# Nanobody replacements at the helical face of a Gnk2-homologous domain

The target is the Gnk2-homologous domain of putative cysteine-rich receptor-like protein kinase 31 from Arabidopsis thaliana.

Target sequence: LEPTHAVYNTMRFQGNLTAYTRTWDAFMNFMFTRVGQTRYLADISPRINQEPLSPDLIYALMQCIPGISSEDCETCLGKCVDDYQSCCNGFIGGVVNKPVCYFRWDGYKY

The binder is a nanobody (VHH), and residues are numbered sequentially along each chain, not by an antibody scheme.

Starting binder sequence: QVQLVESGGGLVQAGGSLRLSCAASGRIDSSYIMAWFRQAPGKEREFVAAVDWDGITDYADSVKGRFTISRDNAKNTVFLQMNSLKPEDTAVYYCAAKETSRGGRYRPRKFYWGQGTQVTVSS

Computed backbone of the complex, before any changes:
Amino acid sequence: LEPTHAVYNTMRFQGNLTAYTRTWDAFMNFMFTRVGQTRYLADISPRINQEPLSPDLIYALMQCIPGISSEDCETCLGKCVDDYQSCCNGFIGGVVNKPVCYFRWDGYKY
Amino acid sequence: QVQLVESGGGLVQAGGSLRLSCAASGRIDSSYIMAWFRQAPGKEREFVAAVDWDGITDYADSVKGRFTISRDNAKNTVFLQMNSLKPEDTAVYYCAAKETSRGGRYRPRKFYWGQGTQVTVSS
């Protein structure tokens, strides 16, 4: 249940942190509504405010290996998101790689 | 226990519009995302649109700009306005509800599903 490999971008989000957190929570919940069915999902956060430093710059990828259940996929990805939130909340990107799943997010479009 | 009942399906010509409704009973509150999925014969069920309690929406690329999801929290009702319908939109449309997670505890949650309503778009 430990991350096998995790790498975080230590640059912190520089805008309204309350708006970022709201955007992040909505985005993760929407991704988790879909990812168990598809096992692979790349998406951009919803637009939920009109202020500068719009949270629509959160890009995320969630991926599970083939052959695991929807429940196991969501469990693994949930732990990836938990790992980020436990250590590094507010950082603008990262990767968490676990044996059966992979989670990546970026605060910029590259 | 949550029960979902869809209505508003039917036959419509291409280019036309339909509005689907989904009435929810039981305890639907701010912790639920409401969504529409669809399933055409011989295909897997696919995501169409979702809306959270605050009205933030998510759409499949194939329906963006044509479909609009909304919810009336006071009446526990979710709507899907479908415009510019195409034959490819023909499917059984299912209303769904999924409890959200908070505080970094994104655990598997059951979907609650309606029985479905048929939408048929003719040429």
């Amino acid at each position: 249940l430990e991350p096998t490999h995790a790498v975080y971008n230590t640059m912190r989000f520089q805008g309204n942190l309350t708006a970022y957190t709201r955007t992040w929570d909505a985005f993760m919940n929407f991704m988790f509504t879909r990812v168990g069915q598809t096992r692979y999902l790349a998406d951009i956060s919803p637009r939920i405010n009109q202020e500068p430093l719009s949270p629509d710059l959160i890009y995320a990828l969630m991926q599970c290996i083939p052959g695991i259940s929807s429940e196991d996929c969501e469990t693994c990805l949930g732990k990836c998101v938990d790992d980020y939130q436990s250590c590094c909340n507010g950082f603008i990107g990262g990767v968490v790689n676990k044996p059966v799943c992979y989670f990546r997010w970026d605060g910029y479009k590259y | 226990q949550v029960q979902l009942v869809e209505s508003g399906g039917g036959l419509v010509q291409a280019g036309g519009s339909l509005r689907l409704s989904c009435a929810a009973s039981g305890r639907i509150d701010s912790s639920y995302i409401m969504a529409w999925f669809r399933q055409a014969p011989g295909k897997e069920r696919e995501f169409v649109a979702a809306v959270d309690w605050d009205g933030i929406t998510d759409y499949a690329d194939s329906v963006k700009g044509r479909f609009t999801i909304s919810r009336d929290n006071a009446k526990n009702t979710v709507f899907l306005q479908m415009n510019s319908l195409k034959p490819e939109d023909t499917a059984v449309y299912y209303c769904a509800a999924k409890e959200t997670s908070r505080g970094g505890r994104y655990r598997p949650r059951k979907f609650y599903w309606g029985q479905g309503t048929q939408v048929t778009v003719s040429s």

The site is mostly helical. One stretch of the target presents D25, N29, F30, F32, T33 and R34, and another presents E71, E74, V81 and D82. Binder CDR1 and CDR2 gather around target F30, while CDR3 spans both stretches.

All structures and binding effects described here are computed, not measured in a laboratory. Each design is made from, and compared with, the parent sequence, meaning the best design up to that point. Replacements always refer to the binder.

## CDR3 and CDR2 against the helices

K98R+Y106W is expected to strengthen the complex and becomes the parent sequence. Binder Y106 hydrogen-bonds to target D25 and lies against M28, F32 and V81. W106 trades that bond for broader packing, adding target D25, N29, G78 and D82, and hydrogen-bonds to Q85 and, through its backbone, to D82. R98 keeps the salt bridge with target E74 and rests against F32, where lysine bonded to the backbone. The larger indole plausibly covers the surface between the helices better, though neither replacement is tested alone.

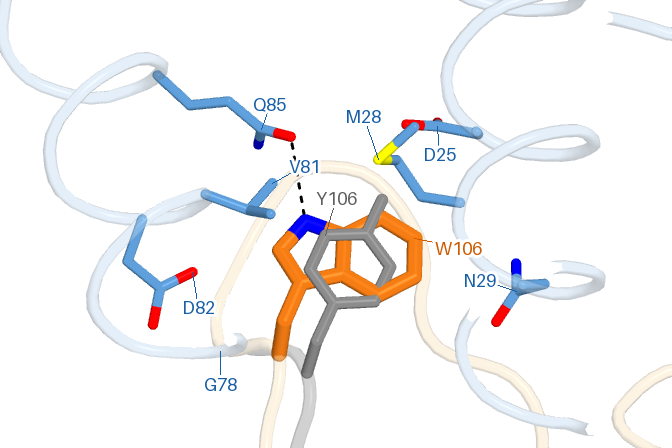
Y106W beside target D25, M28, N29, V81, D82 and Q85, with the old side chain gray, the new one orange and target residues blue. These views use one predicted model apiece and draw its polar contacts as dashes; the description keeps to bonds found in a majority of the models.

Following V51W+D58E, the complex shows impaired binding in the model. Binder position 51 only grazes target F30 with either side chain. E58, like aspartate, touches target F30 and pairs with R34 while sitting near the negative D43. Binder F37 and W53 even gain contacts, so the contacts do not explain the decline.

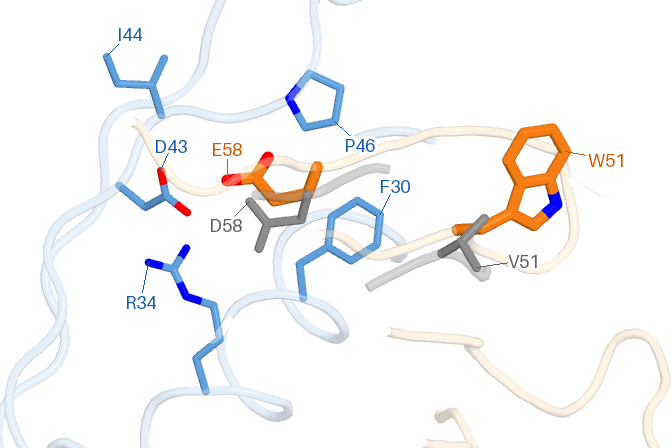
V51W+D58E near target F30, R34 and D43.

With I56Y+R98Y in place, predicted binding is far weaker than for the parent sequence, and no reliable complex emerges. In the parent, binder I56 fits against target F30, P46 and I48, and R98 pairs with E74. Tyrosine may be too bulky for the first site and cannot supply the charge at the second.

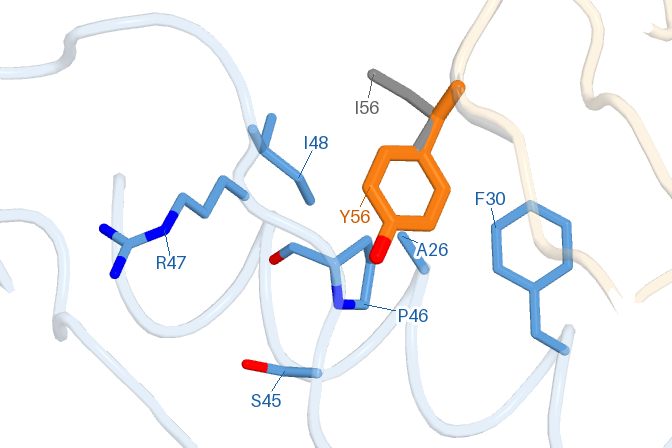
I56Y laid onto the parent pose, with target A26, F30, P46 and I48.

As a pair, G103M+G104Y appears to disfavor binding in the prediction. The backbone hydrogen bond from binder G103 to target D25 disappears, and both new side chains merely brush the target. Binder R98 also loses its packing against target F32 and T33, bonding to the F32 backbone instead. The glycines may permit a loop shape that larger residues resist.

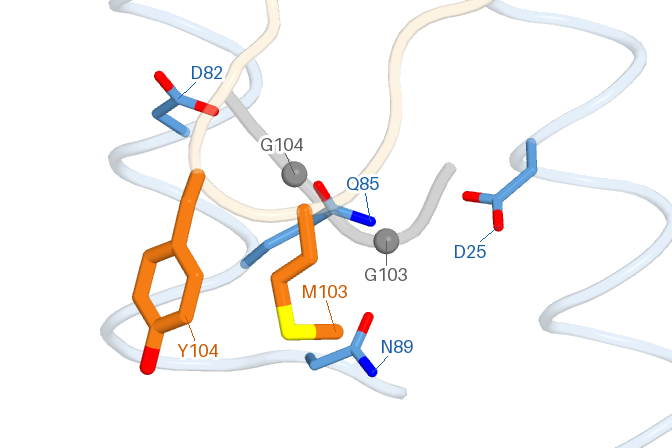
G103M+G104Y near target D25, D82, Q85 and N89.

According to the prediction, R98D+F111P makes the binder much worse at holding the target. The pose shifts, and neither new residue keeps a steady contact, whereas binder R98 paired with target E74 and F111 lay against T33. Aspartate would bring a negative charge toward E74, and proline removes an aromatic ring while constraining the backbone.

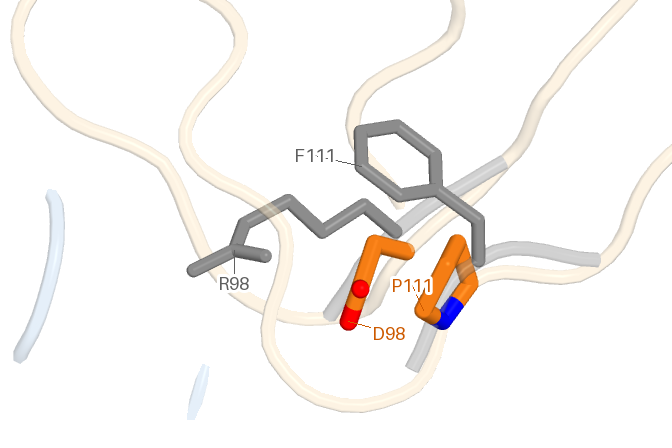
R98D+F111P, with the parent binder laid onto the new pose and no target residue close enough to draw.

The R98M+R105P variant is modelled to bind far less tightly than the parent sequence and has no dependable pose. Methionine offers a long side chain but cannot form the salt bridge from binder R98 to target E74. Proline, which lacks an amide hydrogen, may disturb the backbone bond from binder R105 to target D82. Either could be responsible.

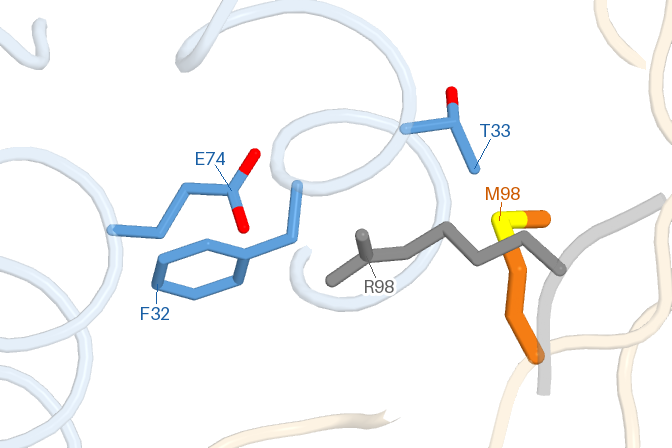
R98M with target F32, T33 and E74.

## Around target N29 and F30

I33L+D58A is expected to strengthen the complex and is carried forward as the parent sequence. Binder L33 contacts target N29 and F30, as isoleucine does. A58 stays against target F30, giving up both the salt bridge with R34 and the proximity of like charges at D43. Binder F37 and F47 now reach target T33 and I56 reaches A26, while D52 slips off F30. Relief of repulsion may outweigh the lost salt bridge, or leucine may simply seat better.

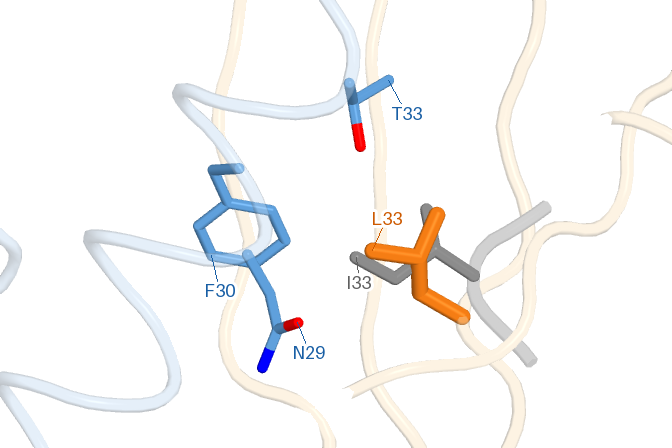
I33L with target N29, F30 and T33.

Following S101D+R105H, predicted binding is essentially unchanged, and the parent sequence is retained. Binder positions 101 and 105 keep their hydrogen bonds to target N29 and D82, respectively. Both bonds come from the binder's backbone, which probably explains why these side chains are tolerated.

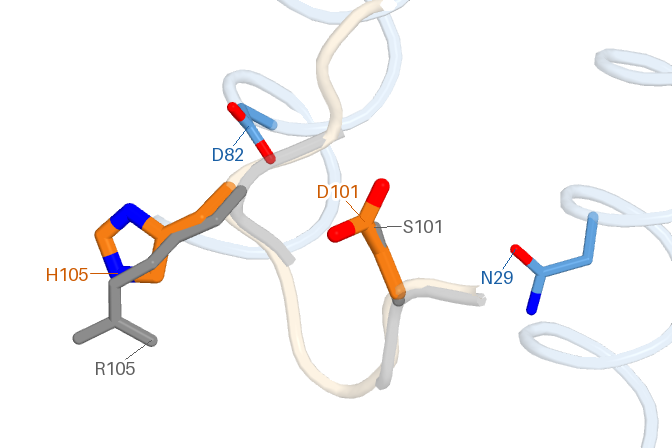
S101D+R105H with target N29 and D82.

With L33V+R98H in place, computed binding is much weaker, and the binder cannot be placed with confidence. Valine has less reach toward target N29 and F30 than leucine. Histidine is shorter than arginine and mostly uncharged at neutral pH, making it an unlikely partner for target E74.

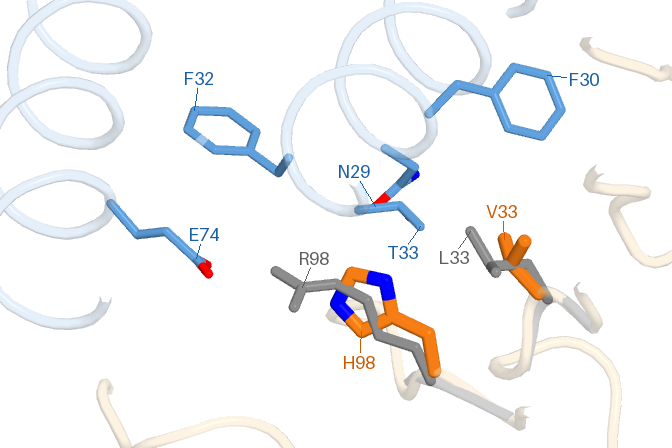
L33V+R98H laid onto the parent pose, with target N29, F30, F32, T33 and E74.

## The CDR3 footprint and the edges of the site

Taken together, W106N+F111H appears to disfavor binding strongly in the model. Binder W106 bridges the target helices and F111 covers target T33, but neither successor holds a stable contact. The bond from binder G103 to target D25 also goes, as does the packing of P108 on E74. Smaller, more polar side chains probably cannot replace these aromatic surfaces.

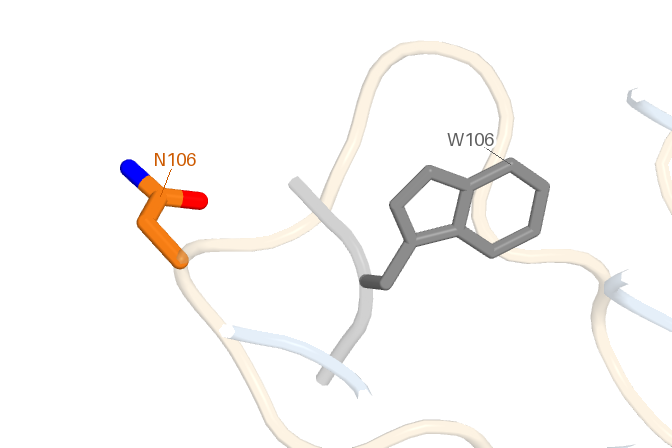
W106N, with the parent binder laid onto the new pose and no target residue within drawing range.

The prediction is that I56N+P108L makes the binder worse at holding the target. Binder N56 retains target F30 but not A26 or P46, a nonpolar patch that seems better suited to an aliphatic residue. L108 meets target F32 and E74, whereas proline lies along E71, E74 and T75. Binder R98 loses its packing too, suggesting a rearranged CDR3.

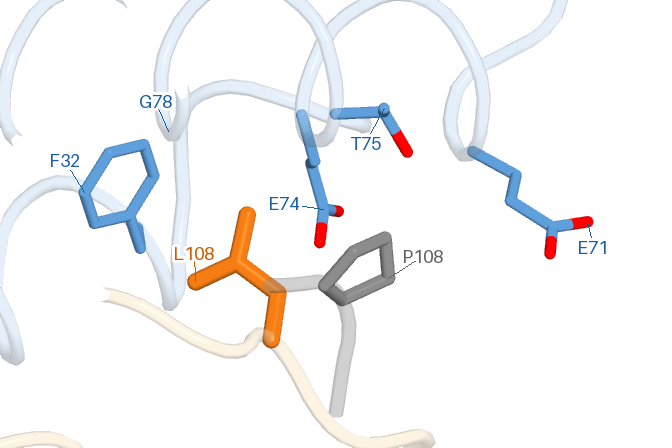
P108L with target F32, E71, E74 and T75.

The S101F+R102T variant is predicted to bind far less tightly than the parent sequence. Binder F101 keeps the backbone bond to target N29 and adds packing against N29 and F32, while T102 settles against D25, which arginine only skims. However, binder R98 loses its packing on target F32 and T33, and G103 loses its bond to D25. The new contacts may come at the expense of the loop's fit.

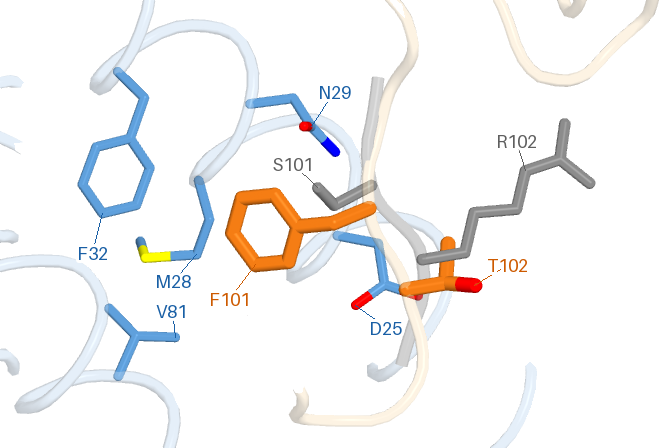
S101F+R102T with target D25, M28, N29 and F32.

Y59F+R109D is expected to weaken the complex greatly, and no trustworthy pose results. Binder Y59 has no persistent target contact and R109 only just reaches target E74, so direct contacts explain little. Reversing a positive charge beside this acidic region is one possible cause.

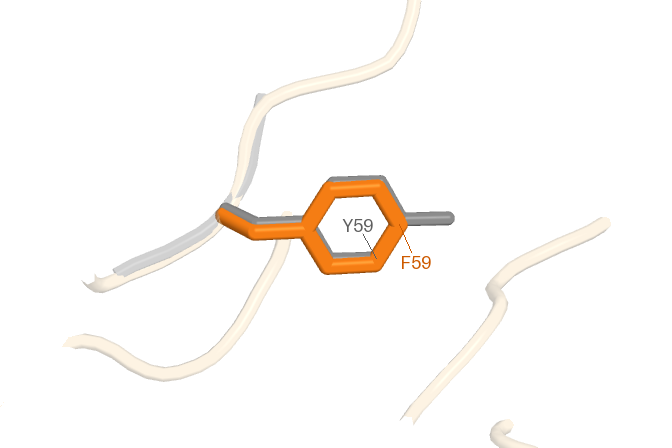
Y59F laid onto the parent pose, with no target residue near enough to show.

## CDR1 and the neighboring loops

Following L33F+G104Y, the modelled complex shows impaired binding. Binder F33 adds target T33 to the N29 and F30 contacts of leucine, while Y104 stays as marginal as glycine. Binder G103 gains a bond to target Q85, but I56 leaves F30 and R98 no longer rests on F32 and T33. That loss at R98 also accompanies the earlier design containing G104Y, so the phenylalanine need not be the cause.

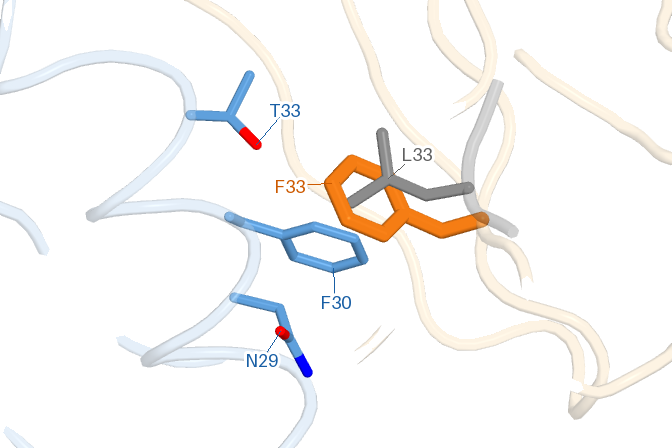
L33F with target N29, F30 and T33.

With L33K+D52N in place, predicted binding is far weaker, with no convincing arrangement of the chains. Lysine would put a charge where binder L33 lies against target N29 and the nonpolar ring of F30. Binder D52 scarcely meets the target in the parent, though an indirect effect of replacing it remains possible.

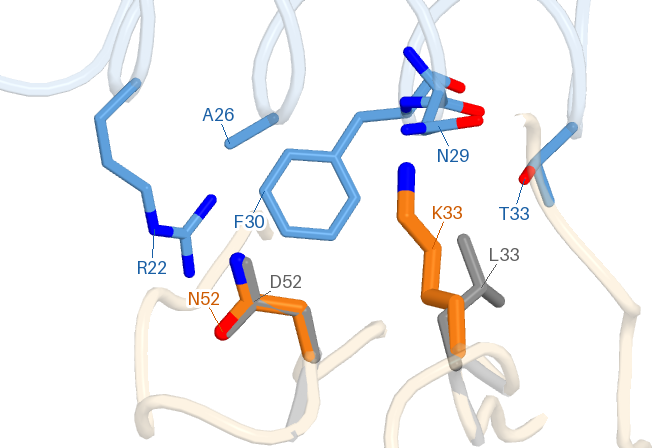
L33K+D52N laid onto the parent pose, with target R22, A26, N29 and F30.

In combination, G104K+P108R appears to disfavor computed binding. Binder R108 forms a salt bridge with target E71 but loses proline's contact with T75, and K104 hardly reaches target D82. Adding positive charge near these acidic residues is therefore not sufficient. The backbone shapes that glycine and proline favor may matter more.

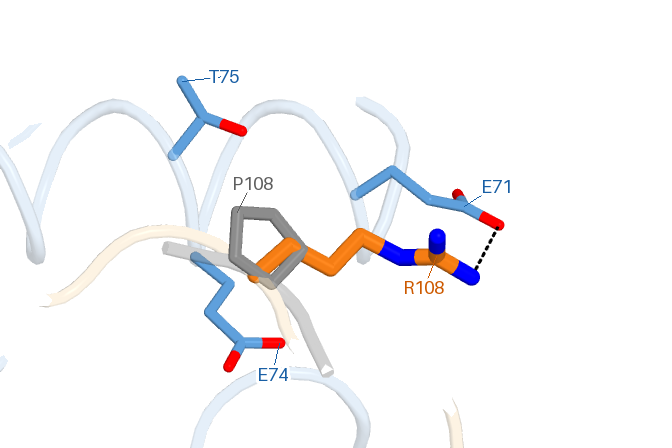
P108R with target E71, E74 and T75.

According to the prediction, L33A+R102Y makes the binder much worse at holding the target, leaving its placement uncertain. Alanine removes most of the side chain that meets target N29 and F30. Binder R102 makes only glancing contact with target D25, but its charge may still help near that acid.

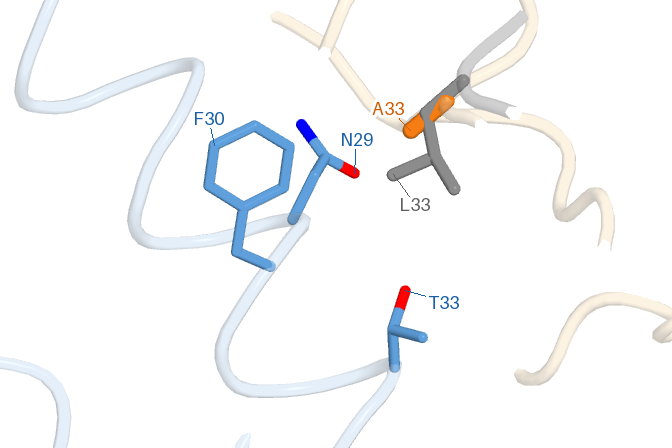
L33A with target N29, F30 and T33.

The R102N+W106E variant is computed to bind far less tightly than the parent sequence. Binder E106 loses the extensive tryptophan contacts and places a negative charge near target D82. N102 gains a backbone bond to target Q85, but the bonds from binder G103 to target D25 and from binder R45 to target Q37 vanish. An acid seems poorly matched to this partly nonpolar, partly acidic surface.

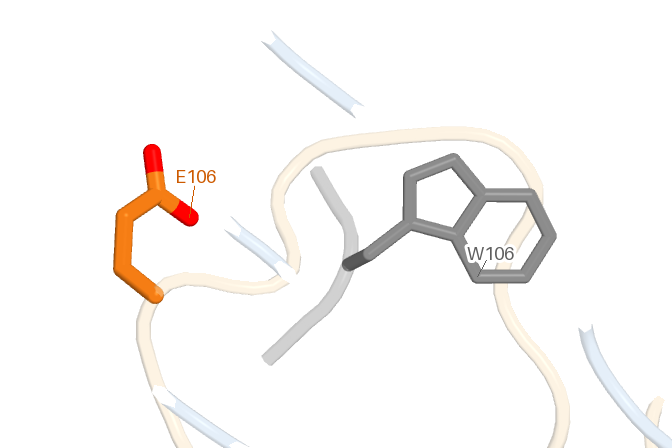
W106E, with the parent binder laid onto the new pose and no target residue close enough to appear.

I56L+A58S is expected to strengthen the complex and becomes the parent sequence. Binder L56 keeps target F30 and P46 but releases A26, and S58 touches F30 as alanine does. The contacts offer no clear reason for the gain, although position 56 remains aliphatic and position 58 small and uncharged.

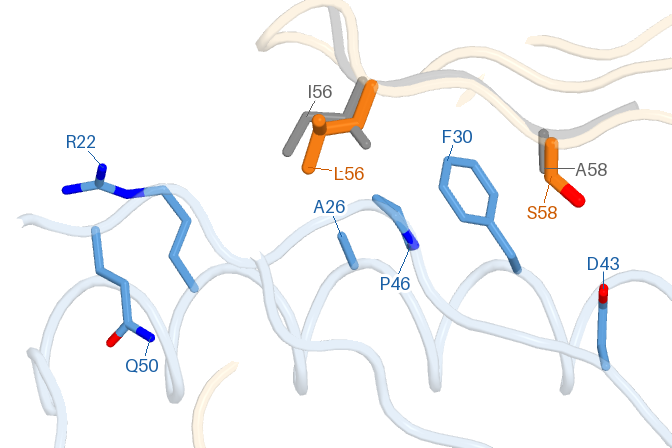
I56L+A58S with target A26, F30, D43 and P46.

## The whole interface

The best design overall carries I33L+I56L+D58S+K98R+Y106W relative to the start. It is predicted to bind far better than the starting nanobody, and its interface is modelled with confidence.

Final binder sequence: QVQLVESGGGLVQAGGSLRLSCAASGRIDSSYLMAWFRQAPGKEREFVAAVDWDGLTSYADSVKGRFTISRDNAKNTVFLQMNSLKPEDTAVYYCAARETSRGGRWRPRKFYWGQGTQVTVSS

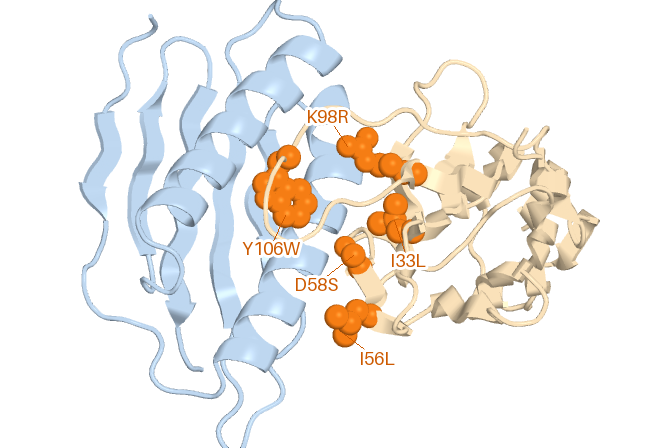
The final complex, with the target pale blue, the binder pale orange and side chains that differ from the start shown as orange spheres.

Because replacements come in pairs, preferences at single positions are inferences. The predictions favor a large aromatic residue at binder position 106, with tryptophan spanning target M28, F32, G78 and V81. They also favor a long, positive side chain at 98 to pair with target E74. Every design with a neutral or acidic residue at 98, or with asparagine or glutamate at 106, fares much worse.

Around target F30, the predictions favor medium-sized aliphatic residues, with leucine at binder positions 33 and 56, and a small, uncharged residue at 58 despite the lost salt bridge to target R34. Designs with smaller, aromatic or charged residues at 33, or tyrosine or asparagine at 56, all lose ground. Binder F37, F47 and F111 complete the cover over target T33.

Within CDR3, the predictions favor keeping R102, G103, G104, P108, R109 and F111, and preserving the backbone bonds to target D25, N29 and D82. Positions 101 and 105 accept aspartate and histidine, respectively, but designs with phenylalanine at 101 or proline at 105 do poorly. The changes to avoid are acids facing target E74 or D82, and added bulk or charge that gains a local contact while disturbing the fit of the loop.